The target is mycothiol acetyltransferase from Microbacterium.

Target sequence: MIIRHAHPDDLPGINAVHEACGRSPWDSRVLDEDPDHCVVVAVVDDTIVGAGKTHHQMDAVAPAPAGYYLGGVSVHPDHRRRGIGHALTRARIDWIWQRSDTVLYFTDDHNVASQRMHAGFGFEEIARAPALLDARADGEYLVLFRAQHPKG

Starting binder: PLSSEALVEVAAEYRERFRSIRQNGEGDEAYERVLRALVEELRRRGMSEEDSRVLEIALSRRGSASRLAGASRSTERRVRQVLRIIAGDWRD

In silico complex, binder last:
């Protein structure tokens, strides 16, 4: 398994993973060069089997603080439970920690898979809301998590 | 002036319209109609004429973030935020 930064030519492979997960494809502009944006892929046997990205929210939109967020992570169903999601999350967190002392993410309250994927990084819940940033909860709430850089 | 809350709300709404166009295989005319509607709504919410013009170019069907090179830093930041929301979901 190799974790690396995405290239524009990776888009079809990335969107094949999203489709297999029942998720909407990314637009190609996700992969445009942007020093404030990180996109990583997981590769097994020359095949993309996972992807994730970050975003920088410059202003707070209560209750979501300004800062760097993890977002958009998907792992192909046939490759789950092999540490791929954790590796994608580690890579994105390491990238964020070069730029900030905190990392944020949010997911649905019932999304156990997402919450497992983020386990072990020191995330703590800081808010719940029916809507956060670009998203509305599938169930009752989205849950917002924050982790701090372990050492400053 | 356009608030971050309004920017995020409007961009997320229009992301779904762009997804519908892609999903249904609709052509350039439908895409351009949705793009104009997005620009008009952001203008109504306080986006400047300059920012909206740069956004329209960057979000055109063959547009890319590389078309931001001549824009001010503040214009670039706002336009990039719209592009990032349109391009993919933020929940993890």
């Amino acid at each position: 398994m190799i974790i690396r930064h995405a290239h524009p030519d990776d888009l079809p492979g990335i969107n094949a993973v999203h489709e297999a997960c029942g998720r909407s494809p990314w637009d190609s502009r996700v992969l445009d060069e942007d020093p404030d944006h990180c996109v990583v892929v997981a590769v097994v046997d020359d095949t993309i089997v996972g992807a994730g990205k970050t975003h920088h929210q410059m202003d707070a939109v209560a209750p979501a603080p300004a800062g760097y967020y993890l977002g958009g992570v998907s792992v192909h169903p046939d490759h789950r439970r092999r540490g791929i999601g954790h590796a994608l999350t580690r890579a994105r967190i390491d990238w964020i920690w070069q730029r900030s002392d905190t990392v944020l993410y949010f997911t649905d309250d019932h999304n156990v898979a997402s919450q497992r994927m983020h386990a072990g990084f020191g995330f703590e819940e800081i808010a719940r809301a029916p809507a956060l940033l670009d998203a509305r909860a599938d169930g009752e709430y989205l849950v917002l998590f924050r982790a701090q850089h372990p050492k400053g | 002036p356009l608030s971050s809350e309004a920017l995020v709300e409007v961009a997320a709404e229009y992301r779904e319209r762009f997804r519908s166009i892609r999903q249904n295989g609709e052509g350039d005319e439908a895409y351009e109609r949705v793009l104009r509607a997005l620009v008009e709504e952001l203008r109504r919410r306080g986006m400047s004429e300059e920012d909206s013009r740069v956004l329209e170019i960057a979000l055109s069907r063959r547009g890319s973030a590389s078309r931001l090179a001549g824009a001010s830093r503040s214009t670039e930041r706002r336009v990039r935020q719209v592009l990032r929301i349109i391009a993919g979901d933020w929940r993890d």

All structures and binding effects here are computed predictions, not experimental findings.

Where does the Ala12Glu + Gly63Pro + Arg77Glu mutant land relative to the starting binder, our current lead?

Result: Far below it in predicted binding. No reliable pose emerges. Ala12, in helix 1, rests against target Asp134, so glutamate may be repelled there. Proline could distort the loop where Gly63's backbone bonds to target Arg29.

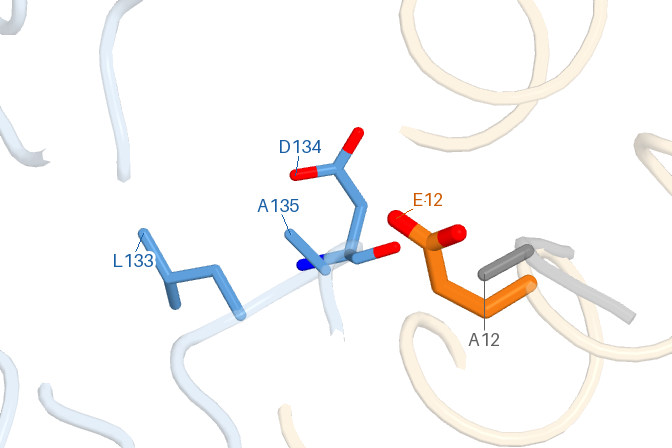
Ala12Glu overlaid on the lead's pose near target Leu133 and Asp134, with the old side chain gray, the new one orange and target residues blue. Each close-up shows one of several predicted models, with close polar atoms joined by dashes; the text goes by what most predictions agree on, which may be fewer bonds.

Can Ser4Ala + Gln81Arg + Leu83Val + Asp92Thr out-bind the current lead?

Result: No, it is predicted to fall far short. The mutant has no dependable placement. In the lead, the binder's terminal Asp92 pairs with target Arg92 and hydrogen-bonds to target Ser114, His118 and nearby backbone. Neutral threonine may be a poor substitute.

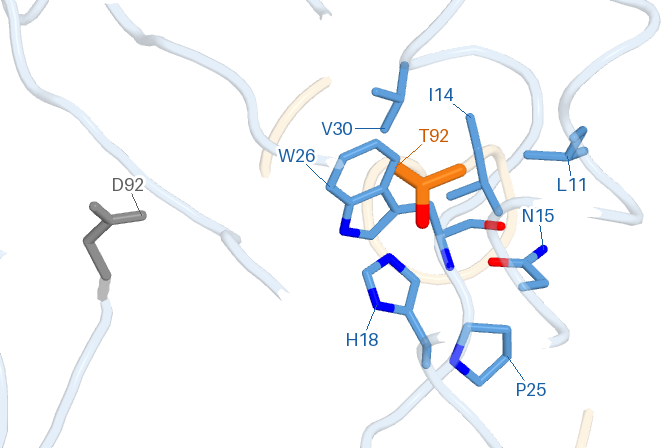
Asp92Thr overlaid on the lead's pose, with target Ile14, His18 and Trp26.

Could Arg15Thr + Ser64Gln + Gln81Leu cost the binder some of its grip?

Result: Yes, the modelled grip loosens greatly. Short, neutral Thr15 gives up arginine's salt bridge to target Asp134, and Leu81 cannot keep glutamine's hydrogen bond to target Gln57. The loop around Gln64 also loses bonds to target Arg29 and Asp32.

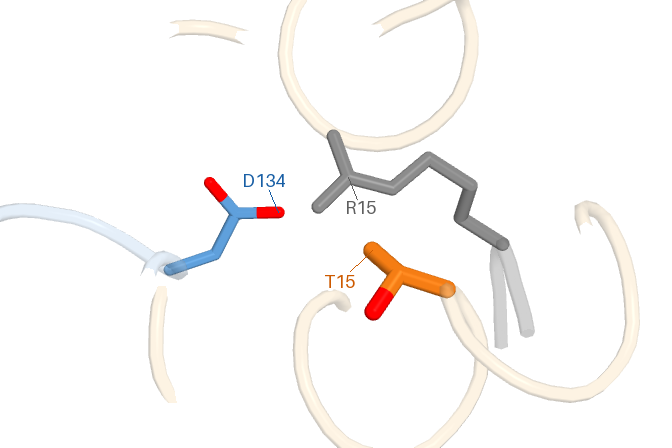
Arg15Thr beside target Asp134.

Is complex formation favoured or disfavoured by Arg22Gln + Arg80Leu + Asp89Met + Asp92Lys?

Result: Strongly disfavoured in the prediction. The binder adopts another pose, with Leu80, Met89 and Lys92 off the target. Leucine cannot keep the salt bridge to target Asp34, and lysine would bring positive charge to target Arg92, which may explain the move.

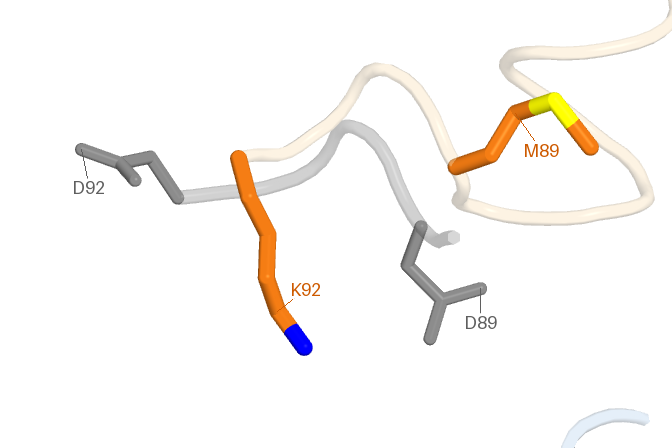
Asp92Lys and Asp89Met, with the old binder overlaid on the new pose and no target residue near enough to draw.

Would one expect Val8Ala + Arg19Glu + Arg22Tyr + Arg91Glu to bind less well than the current lead?

Result: Yes, much weaker binding is expected. No trustworthy pose is found. The binder's tail residue Arg91 normally forms salt bridges with target Asp108 and Asp138, which would probably repel glutamate. The helix 1 edits may contribute too.

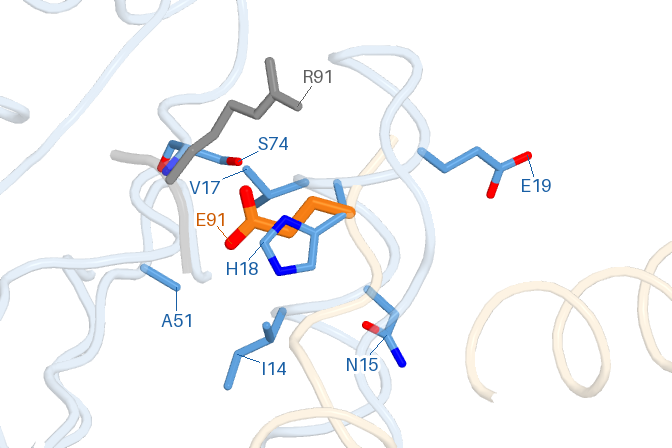
Arg91Glu overlaid on the lead's pose, with target Asn15, His18 and Glu19.

Is Ala58Val + Ala65Pro + Gly88Glu an upgrade?

Result: No, a large predicted downgrade. Glu88 gains a salt bridge to target Lys53, but neighbouring Ala87 loses its backbone bond to target Asp27. Pro65, which has no backbone NH, drops alanine's bond to target Asp32. The losses apparently outweigh the new charge pair.

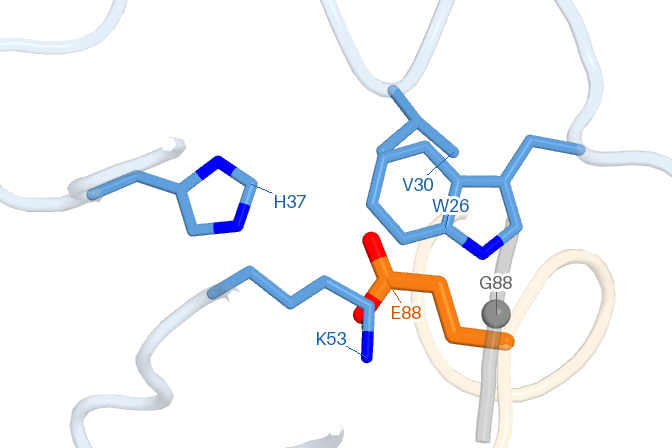
Gly88Glu with target Trp26, Val30 and Lys53.

Where does Glu5Asp + Ser64Thr + Arg77Val + Asp92Asn land relative to the current lead?

Result: Far below it, by prediction. The pose is uncertain. Asparagine keeps the shape of the binder's Asp92 without its side-chain charge, suggesting that charge matters opposite target Arg92, though the other edits prevent a firm conclusion.

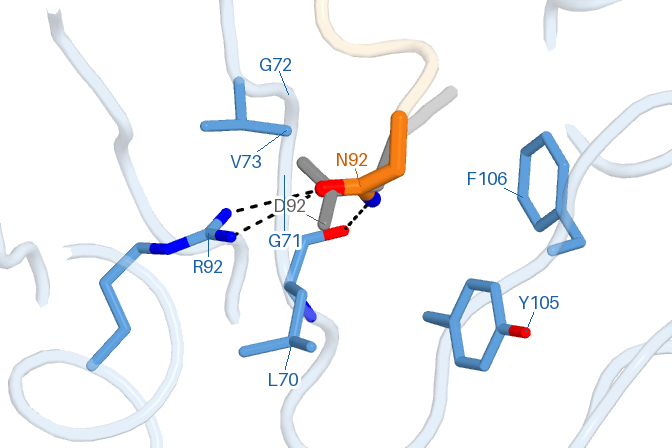
Asp92Asn with target Gly72, Arg92 and Tyr105.

Can Leu59Tyr + Ala87Glu + Trp90Asn + Arg91Ile out-bind the current lead?

Result: No, it falls short in the model. Ile91 still lies against target Phe106 but forfeits the salt bridges to target Asp108 and Asp138, while Glu87 crowds like-charged target Asp27. Asn90's hydrogen bonds to target Lys53 and Asp134 do not appear to compensate.

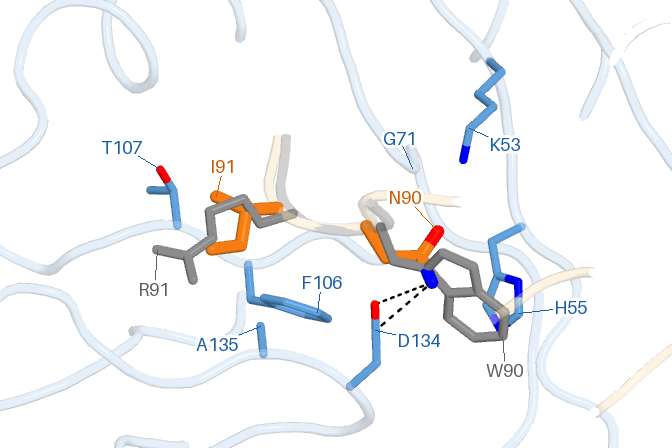
Trp90Asn and Arg91Ile with target Lys53, Phe106 and Asp134.

Could Ser4Ala + Arg22Glu + Arg77His + Arg84Ile cost the binder some grip?

Result: Yes, the predicted grip loosens. Ala4 lacks serine's hydrogen bond to target Asp59, and Glu22 leaves target Pro25. In helix 4, Ile84 trades a salt bridge with target Asp34 for contact with target His37 and His55. No single change can be blamed.

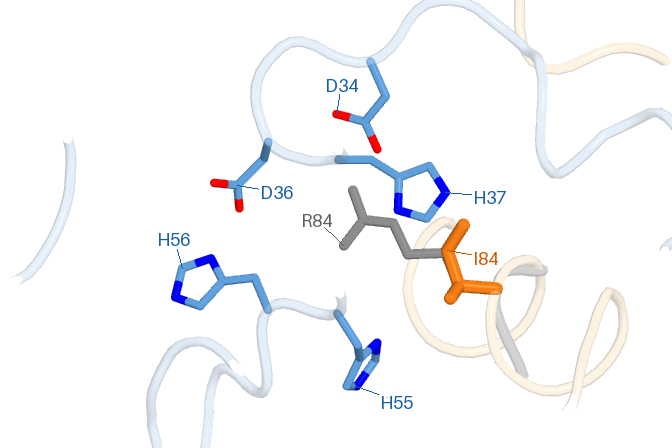
Arg84Ile with target Asp34, His37 and His55.

Does Arg61Glu + Gly63Asp + Arg84Leu + Asp92Thr favour or disfavour the complex?

Result: It is predicted to disfavour it. Thr92 keeps its backbone bond to target Phe106 but loses the links to target Arg92, Ser114 and His118. The newly acidic loop releases target Arg29, whose backbone-mediated contacts with the binder seem to depend on loop shape more than charge.

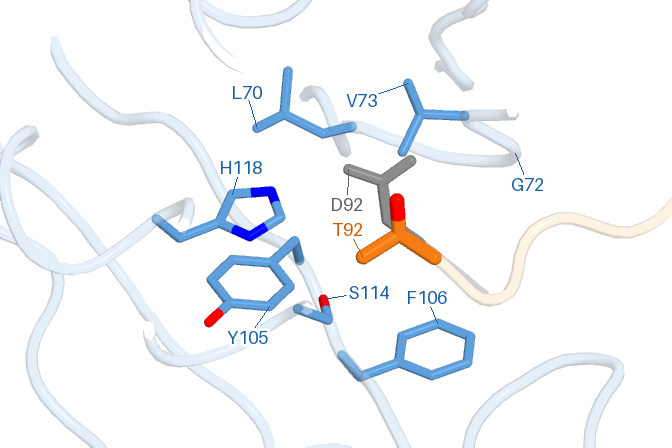
Asp92Thr with target Tyr105, Phe106 and His118.

Should Arg15His + Arg19Tyr + Ala58Gln + Gly88Gln bind less well than the current lead?

Result: Yes, far weaker binding is anticipated. With no convincing pose, the cause is unclear. Histidine is shorter than the binder's Arg15 and mostly neutral, so it probably cannot maintain the salt bridge to target Asp134.

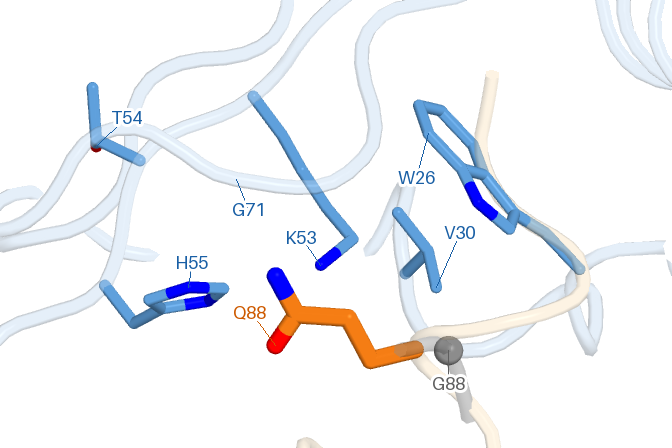
Gly88Gln overlaid on the lead's pose, with target Trp26, Val30 and Lys53.

Is Arg22Tyr + Ala87Tyr + Trp90Arg an upgrade?

Result: No, the model shows a steep downgrade. Arg90 gains a salt bridge to target Asp134, and Tyr87 bonds to target Arg29 in place of alanine's backbone link to target Asp27. Gly63 and Gln81 lose hydrogen bonds, but the contacts hardly explain so large a drop.

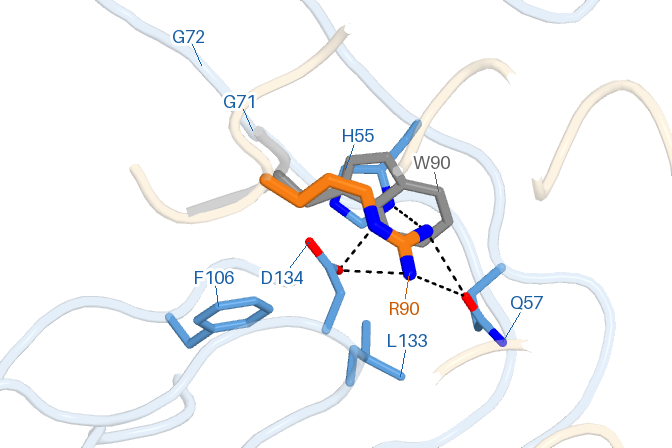
Trp90Arg with target His55, Gln57 and Asp134.

Where does Val8Asn + Ala58Ile + Asp89Ser land against the current lead?

Result: Far below it in computed binding. The pose is unreliable. Ser89 removes an acid near target Asp134, which ought to ease repulsion, but polar Asn8 replaces a valine that rests against hydrophobic target Leu133, a possible cost.

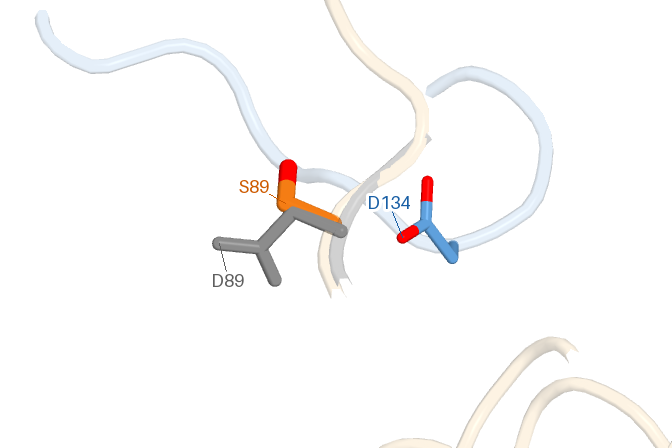
Asp89Ser beside target Asp134.

Can Glu5Arg + Arg15His + Arg19Glu + Arg84Leu out-bind the current lead?

Result: No, it is predicted to fall short. Glu19 adds a hydrogen bond to target Ser24, and Leu84 swaps target Asp34 for His37. His15 only grazes target Asp134, again suggesting that this spot needs arginine's reach and charge.

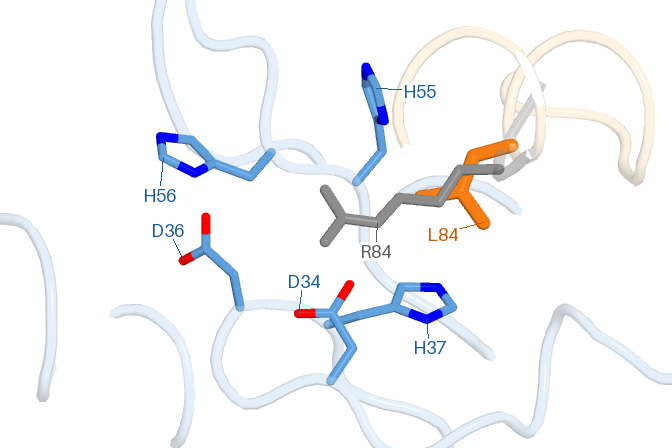
Arg84Leu with target Asp34, His37 and His55.

Could Leu83Val + Gly88Ser + Asp89Pro + Trp90Ser cost the binder some grip?

Result: No, the modelled grip tightens. This mutant becomes the current lead, with all four edits carried forward. Val83 settles against target Arg29, and Ser88, where glycine made little contact, touches target Trp26 and hydrogen-bonds to target Lys53. Pro89 keeps the backbone bond to that lysine, removes the acid near target Asp134 and may stiffen the tail. Ser90 gives up tryptophan's contacts with target Gln57 and Leu133 but adds a hydrogen bond to Asp134. The credit belongs to the set.

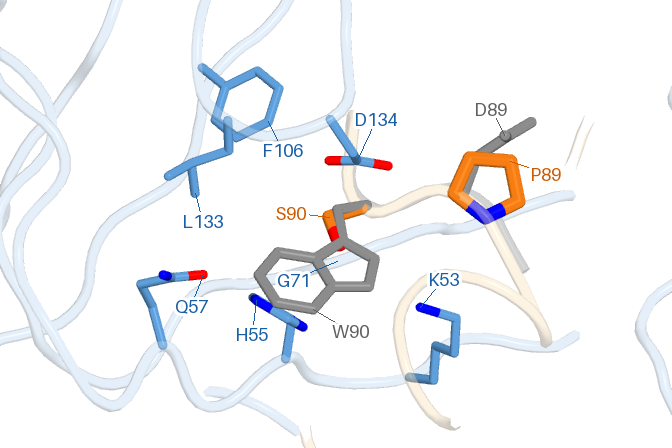
Trp90Ser and Asp89Pro with target Lys53, His55 and Asp134.

Is complex formation favoured or disfavoured by Leu59Phe + Ala65Leu + Arg84Met?

Result: Favoured, according to the prediction. All three edits carry forward into the new lead. Phe59 lies against target Arg29 without leucine's backbone bond, and Leu65 restores packing and a backbone bond to target Asp32, which had faded in the previous lead. Met84 exchanges the salt bridge to target Asp34 for contact with target His37. Isoleucine and leucine made similar trades in weaker mutants, so the gain may come from methionine's flexibility or the accompanying edits.

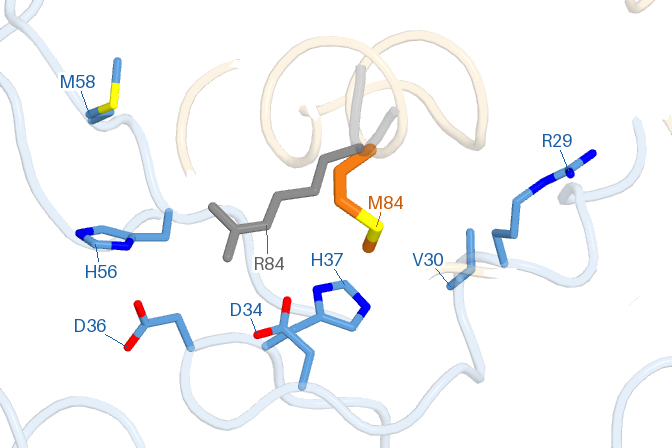
Arg84Met with target Val30, Asp34 and His37.

Would one expect Arg61Leu + Arg78Phe + Arg91Glu to bind less well than the current lead?

Result: Yes, much weaker binding is predicted. No credible pose remains. The binder's Arg61 and Arg78 make little or no target contact, so suspicion falls on reversing the charge of Arg91 beside target Asp108 and Asp138.

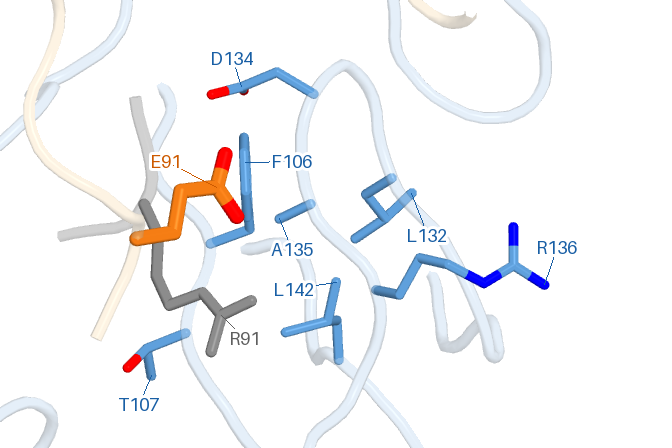
Arg91Glu overlaid on the lead's pose, with target Phe106, Asp134 and Arg136.

Is Ser60Asn + Arg77Glu + Arg80Phe + Ala87Ser an upgrade?

Result: No, a major computed downgrade. Phe80 loses the salt bridge to target Asp34, Asn60 and Ser87 lose backbone bonds to target Arg29 and Asp27 respectively, and Glu77 slips away from target Met58. Phe80's new contact with target His37 seems a poor return.

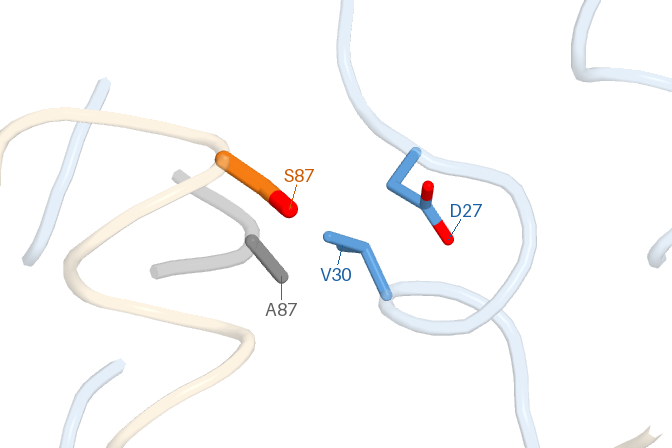
Ala87Ser with target Asp27 and Val30.

The best design overall carries Leu59Phe + Ala65Leu + Leu83Val + Arg84Met + Gly88Ser + Asp89Pro + Trp90Ser. It has a confident modelled interface and is predicted to bind better than the start.

Final binder: PLSSEALVEVAAEYRERFRSIRQNGEGDEAYERVLRALVEELRRRGMSEEDSRVLEIAFSRRGSLSRLAGASRSTERRVRQVVMIIASPSRD

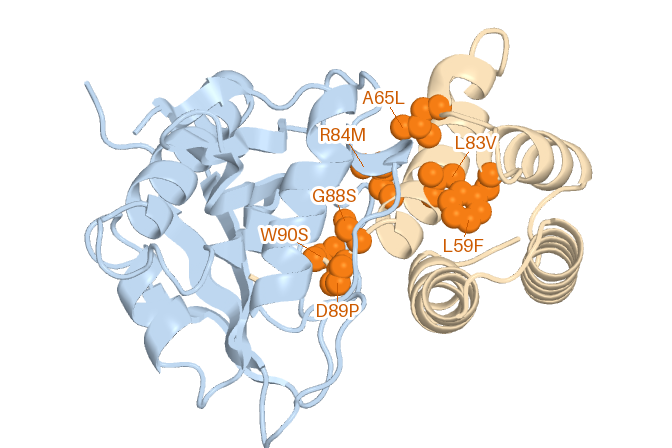
The final complex, with the target pale blue, the binder pale orange and changed side chains as orange spheres.

Although no edit was tested alone, the predictions favour a binder whose tail ends in matched charges: Arg91 for target Asp108 and Asp138, and Asp92 for the polar pocket around target Arg92, Ser114 and His118. Just before them, compact Ser88, Pro89 and Ser90 suit target Lys53, His55 and Asp134. The helices supply Arg15 for target Asp134, Arg80 for target Asp34 and hydrophobic Val8 for target Leu133.

Elsewhere, the predictions favour nonpolar packing from Phe59 and Val83 on target Arg29, Leu65 on target Asp32 and Met84 on target His37, along with preserved backbone bonds from Ser60, Gly63 and Ala87. They argue against neutralising or reversing the charges at binder positions 15, 80, 91 and 92, placing acids beside the target's aspartates, and putting proline in the loop at positions 63 or 65.